Side-chain preferences of a minibinder against a glyoxalase-like protein

The target is a glyoxalase-like domain containing protein from Sporomusaceae.

Target sequence: MENKIKYVYSTLLAKEWRNLANFYIDVFQCRPRSSEFYFSGKWLDELTRLEDAGINGIQLILPGYEDGPTIEIISYDQTSLRKHDIIPNLQGVTSLVFHVDSVDNILQKALGYGGQQFGATVTETLDNLGKFTAVYIRDPEGNIIEVVQFVK

The binder is a helical miniprotein of 92 residues.

Starting sequence: RREFLKEVAEKLENGELKTAEEYLEMQRELAEEYKKFKKEVRKSGKKTDEDKEIKEEFNNLLNLIHFQMADKGFEDFLPYRGQLLYAAYKKR

The two are predicted to dock like this:
């Protein structure tokens, strides 16, 4: 008997989930899949092994898909803060990647919505295929995002 | 606090909420009060039977909001985790 598997969403944990959600909506054209929500209860405590867990957040549709994958952006009532900044070589799930028409345009939007440029903008020639341009940025919660364009 | 919870329970029982927006606003109000209550309990350092009853009532009302939203056809406003919770409740 084959076990059917479907990818549903990934979760970003935030100190300020509303601000982080607005960043992805305004900069990367994510769209609400849900209204804002709040969940709590013993079921959640058991699932997470936390006491009195509560989650506040929203689910967003990622750009480029009508009915495609989503991200869930949430805060817990008692958020556990990381001790160190996320850097690209940190073990674990560390980045999101968005293909865009203009890296410079998205970078400027990100800077205006509380993002930060992390590394230099790089352009490299792909033999006979054109050029790509990419930059690493941080969202307002310090997560790494790669923004990339393919220019012919 | 118990008076607030009683008012919320009565509104839900009497069918006073009609639109998704009304349910979402009630959810917001209830969540904010529950967060305040949790902070008060943590500061006290105690875990009384009354505190347990109040927590259970908050959680029951939040669940009821989500169940009524789904029953009225507003389930698309809920995230995937909320739709699964509703399905589990109805199967009961």

The site centres on target residues R33 to W43, where a loop leads into a strand carrying the aromatic F37, Y38 and F39. Around this stretch lie the target's V8, Y9, Q59 and Q78 and the acidic loop residues E51, D52 and D77. Each mutant is made from, and compared with, the running best, which is initially the starting design. All structures and binding effects come from computation, not from experiment.

1. K38Y probably binds more loosely than the running best and is not kept. In binder helix 2, K38 forms a salt bridge with target D77, hydrogen-bonds to target Y38 and the backbone of D52, and rests against D52. The mutant cannot be placed reliably on the target, so its contacts are uncertain. A likely cost is the removal of a positive charge from between acidic residues.

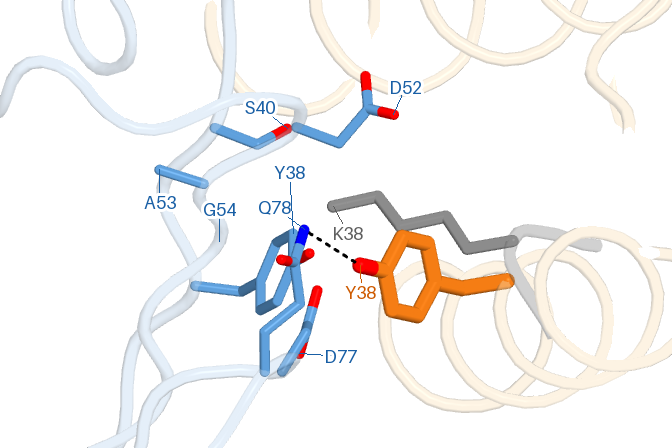
K38Y near target Y38, D52 and D77, with the old side chain in gray, the new one in orange and target residues in blue. Here and below, any dashes link polar atoms that lie close in one sampled model; some don't hold up in repeat predictions, and the text doesn't count them.

2. If the binder acquires Y80I/G82A/L85Y, the complex is predicted to be about as stable as before. In helix 4, I80 retains contact with target V8, Y9 and Q59 but not R33. A82 settles against target F39, while Y85 gives up F39 and keeps W43; binder F77 also stops leaning on target S35. Gains and losses may cancel, and the starting design remains the running best.

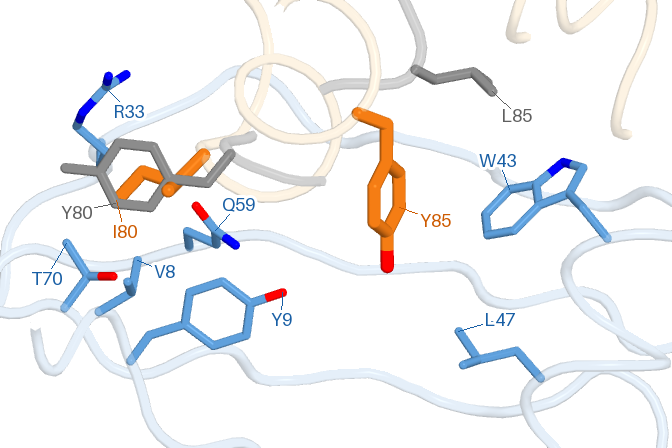
Y80I and L85Y, with target V8, Y9, R33, W43 and Q59.

3. For R28M/Y34H/R42K, the prediction is that binding holds roughly steady. M28 replaces a salt bridge to target E36 with simple packing, H34 only grazes target Y38, and K42 lacks the arginine's hydrogen bond and packing with target Q78. Elsewhere, binder L62 gains packing with target F39 and binder F77 loses it with S35. The original helix 2 contacts at these positions appear dispensable in this combination, which is not carried forward.

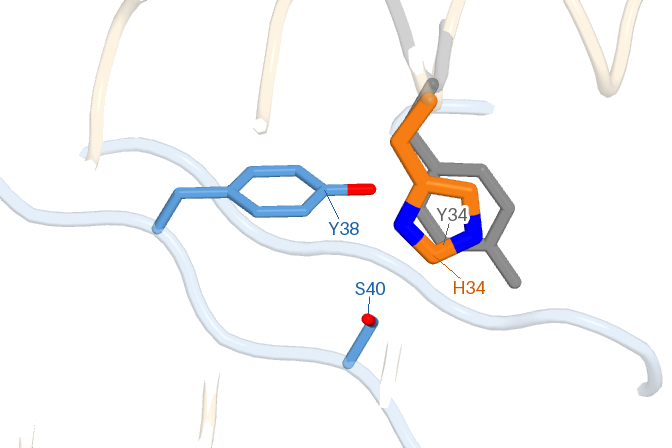
Y34H beside target Y38 and S40.

4. Predicted affinity after D76K stands about level with that of the running best, which is retained. Binder D76, in the loop before helix 4, hydrogen-bonds through its backbone to target R33, whereas K76 merely brushes R33 and S34. Tolerance of a charge reversal suggests that the acidic side chain contributes little.

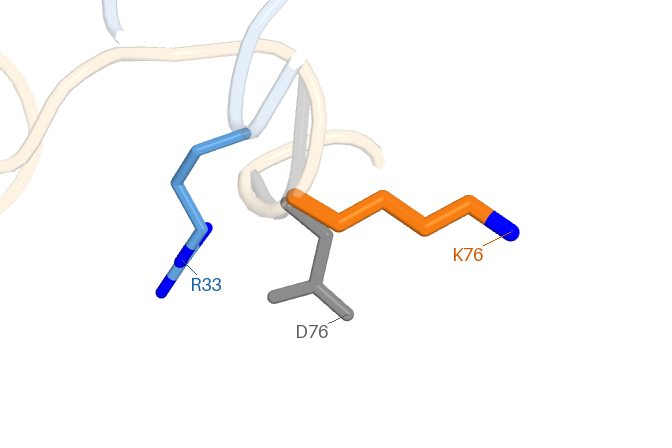
D76K beside target R33.

5. In the L24V/Y34A/F77N mutant, the binder's modelled hold on the target is stronger, and this becomes the running best. N77 keeps the backbone-to-backbone hydrogen bond with target S35 and replaces the phenylalanine's packing with a side-chain hydrogen bond, a natural match for a serine. In helix 2, V24 contacts target E36 instead of S35, and A34 no longer reaches target Y38. Binder R28 now lies near the like-charged target R18. The new hydrogen bond is a plausible contributor, but the gain cannot be assigned to any single mutation.

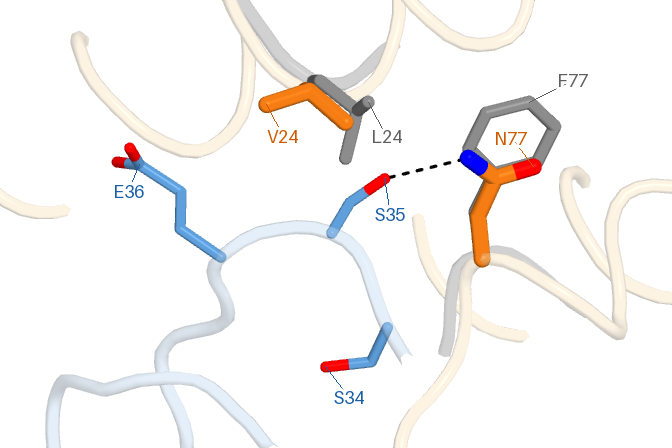
F77N and L24V, with target S34, S35 and E36.

6. As far as predicted binding goes, Y23F is beneficial, and it is carried forward. Neither residue at this helix 2 position makes lasting contact with the target, and the only contact to change is that binder R81 leaves target I55. The contacts do not explain the gain; removing the hydroxyl might improve the binder's own packing.

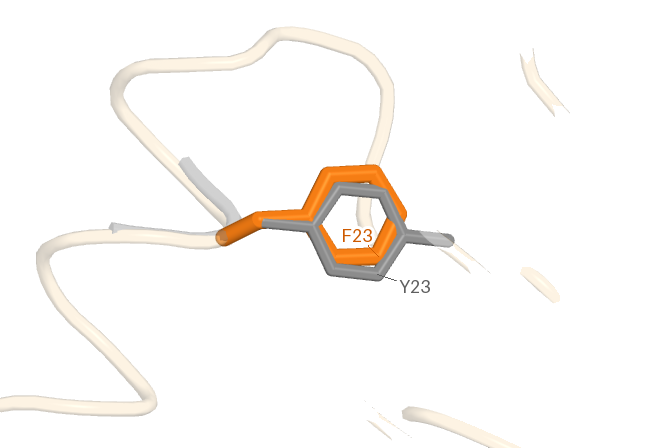
Y23F, with no target residue close enough to be drawn.

7. R28Y/P79Q/G82Y is probably a looser binder than the running best and is set aside. Binder P79 nestles among target S34, F37, F39 and Q59, whereas neither Q79 nor Y82 engages the target steadily. Y28 removes the like-charge pairing with target R18, but also the salt bridge with E36. Binder N77 loses its hydrogen bonds to S35, and binder K35 leaves target D77. New contacts from binder H66 to the target Y38 backbone and from binder A88 to W43 apparently fail to compensate. Disruption of the binder loop is a reasonable explanation, although no mutation is isolated.

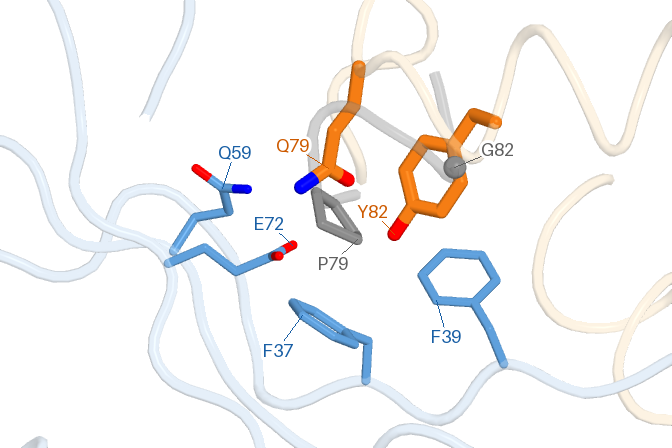
P79Q and G82Y near target F37, F39, Q59 and E72, with the old binder laid onto the new pose.

8. If the binder acquires R42F, the complex is expected to be less stable, so arginine stays. Binder R42 hydrogen-bonds to and lies against target Q78, while F42 finds no consistent partner. Yet mutant 3 loses the same contacts without a clear penalty. Its accompanying mutations may compensate, or this position may suit a flexible cation better than a hydrophobic ring.

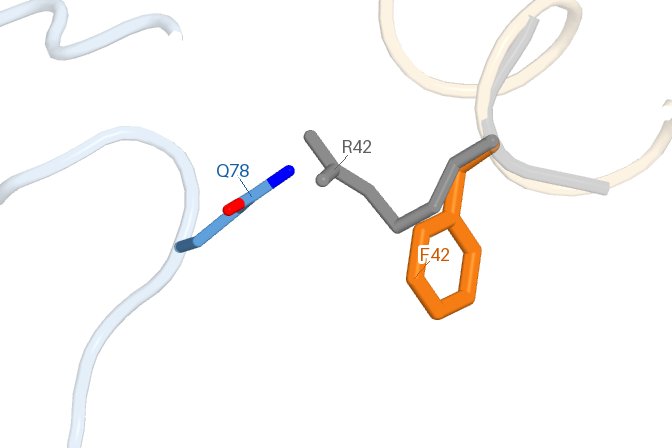
R42F beside target Q78.

9. For L78K, the computed result is that binding deteriorates, and the mutation is dropped. Binder L78 only skims target R33 and S34, and K78 only S34. Its neighbours change more: N77 loses its hydrogen bonds to target S35, and P79 leaves S34. Binder H66, N77 and R81 do gain contacts with target Y38, R33 and I55, respectively. The leucine may matter indirectly, by holding the loop in shape.

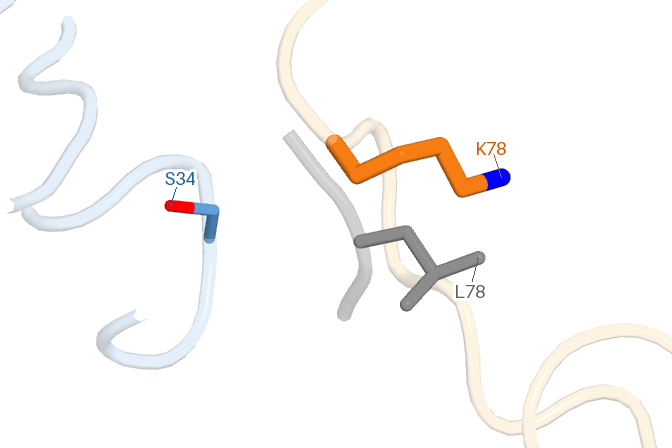
L78K beside target S34.

10. Modelled affinity after N59Y is about level with that of the running best, and the mutation is not adopted. In helix 3, N59 hydrogen-bonds to target S40 and touches G41. Y59 lies against both without the bond, while binder K38 gains a hydrogen bond to S40, which may offset the loss.

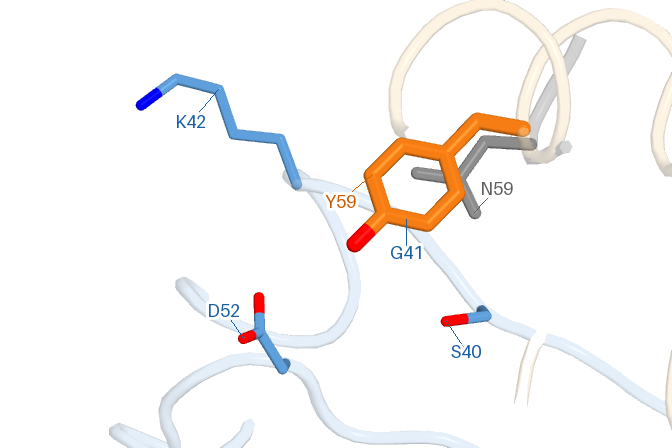
N59Y, with target S40, G41, K42 and D52.

11. In the K55I mutant, the binder's hold on the target is predicted to be stronger, making it the running best. In helix 3, I55 keeps the lysine's packing against target D52 but forfeits its salt bridge. Binder K47 takes up a salt bridge with D52 instead, and binder H66 gains a hydrogen bond to the target Y38 backbone. The acid thus keeps a charged partner, which may be why a hydrophobic side chain does well beside it.

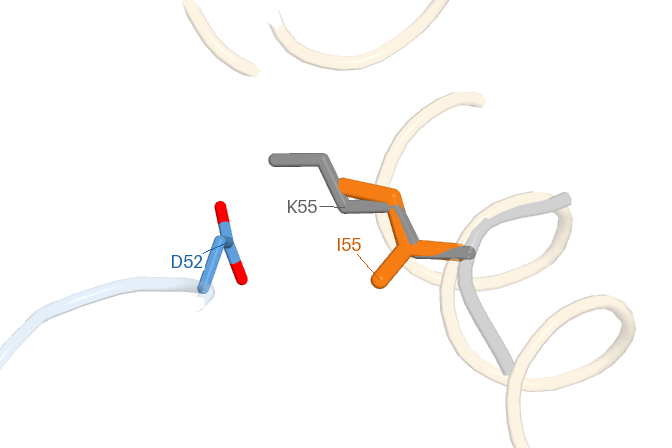
K55I beside target D52.

12. Where predicted binding is concerned, P79V/Y80F/R81V is severely detrimental, and it is rejected. V79 holds none of the proline's contacts with target S34, F37, F39 and Q59. F80 keeps target Y9 but loses V8 and the backbone hydrogen bond to Q59, while V81 still meets W43. Binder N77 again loses its hydrogen bonds to S35. The resemblance to mutant 7 suggests that the rigid proline organizes the loop, though the other mutations may share responsibility.

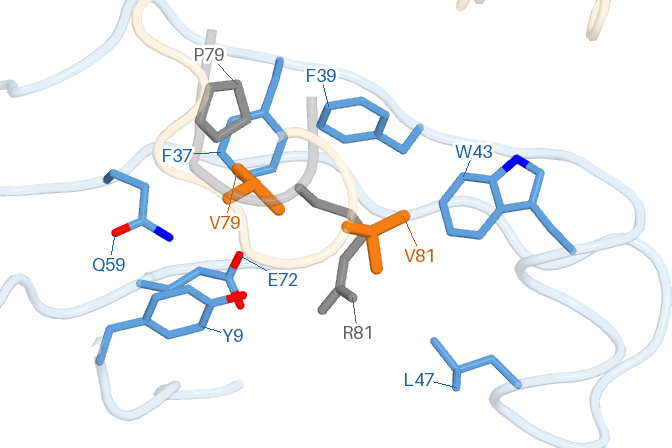
P79V and R81V, with target Y9, F37, F39, W43 and Q59.

13. Y80F alone is probably indistinguishable in binding from the running best, which stays as it is. Like the tyrosine, F80 sits against target V8 and Y9 and hydrogen-bonds through its backbone to Q59. The hydroxyl therefore seems unnecessary, and the large loss in mutant 12 more likely stems from P79V, R81V or the combination.

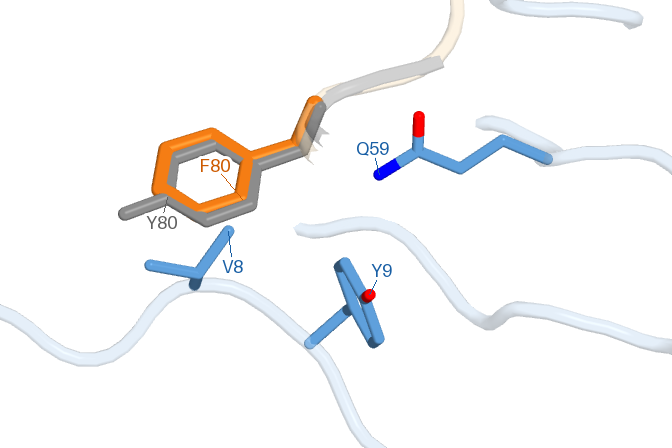
Y80F, with target V8, Y9 and Q59.

14. Should the binder acquire N77S, the modelled complex is less stable, so asparagine is retained. S77 still hydrogen-bonds to target S35, but only through its backbone, and binder H66 loses its bond to the target Y38 backbone. Serine may be too short to supply the side-chain hydrogen bond, which the original phenylalanine also cannot make.

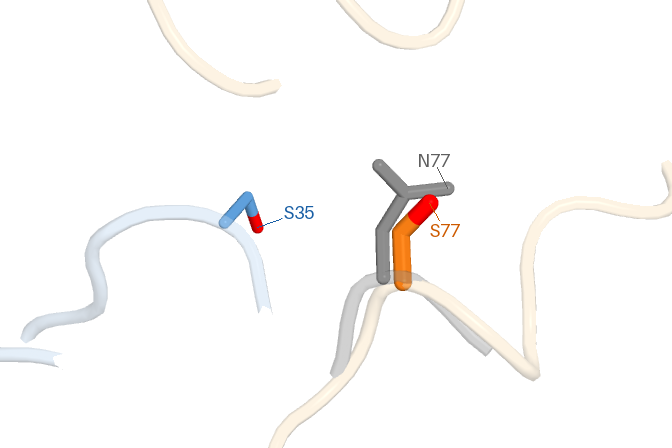
N77S beside target S35.

15. For K38N, the finding is that predicted binding deteriorates, and lysine is kept. The short, neutral N38 scarcely reaches target D52 and loses both the salt bridge with target D77 and the hydrogen bond to target Y38. Binder H66 also releases the backbone of that tyrosine. Together with mutant 1, this suggests that the position needs both reach and positive charge.

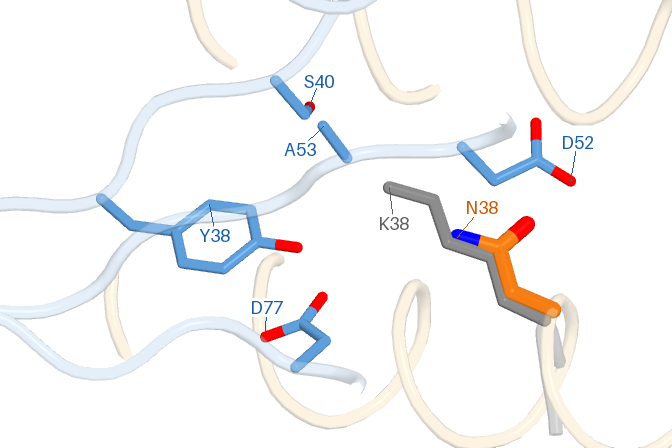
K38N, with target Y38, D52 and D77.

16. Expected affinity after E33K stands roughly level with that of the running best, and the mutation is not kept. Neither side chain at this helix 2 position engages the target persistently, which probably explains why reversing the charge matters little.

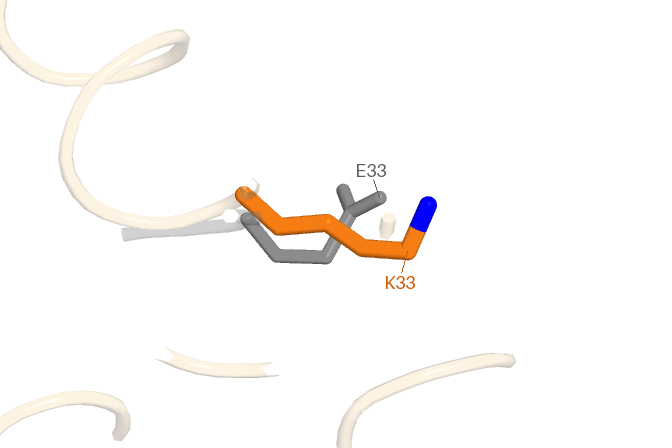
E33K, with no target residue close enough to be drawn.

The overall best design is mutant 11, which carries Y23F/L24V/Y34A/K55I/F77N. It is predicted to bind far better than the starting design, and its interface is modelled with confidence.

Final sequence: RREFLKEVAEKLENGELKTAEEFVEMQRELAEEAKKFKKEVRKSGKKTDEDKEIIEEFNNLLNLIHFQMADKGFEDNLPYRGQLLYAAYKKR

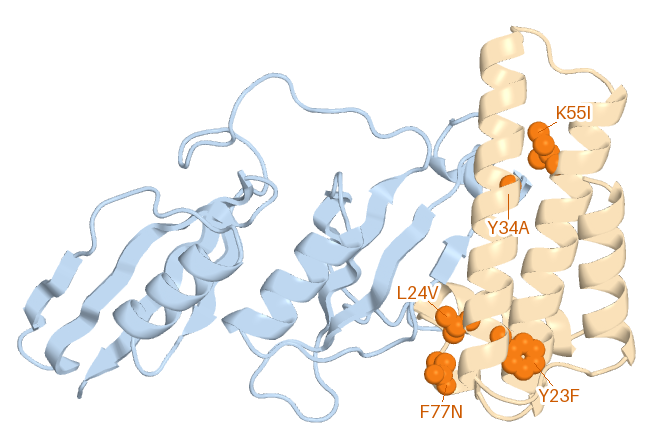
The whole final complex, with the target in pale blue, the binder in pale orange and side chains that differ from the start as orange spheres.

The predictions favor a binder that covers the target's aromatic strand and anchors itself to the adjoining loops. Binder Q27 and H66 hydrogen-bond to the strand's backbone, while A31, K35, L62 and L85 cover its rings, although none of these positions is tested individually. In the binder loop, the preferred arrangement is an asparagine at 77 to bond with target S35, a leucine at 78 and, judging from combined mutations, a proline at 79 against target F37 and F39. Binder position 80 needs no hydroxyl to cover target V8 and Y9.

Near the target's acidic loops, the predictions favor a long cation at binder position 38, arginine over phenylalanine at 42, and isoleucine at 55, with binder K47 pairing with target E51 and D52. Away from the interface, phenylalanine is preferred to tyrosine at binder position 23, while charge reversals at 33 and 76 make little difference. The models disfavor replacing binder K38 with a neutral residue, shortening N77 to serine, and mutations that break the binder loop's hydrogen bonds to target S35.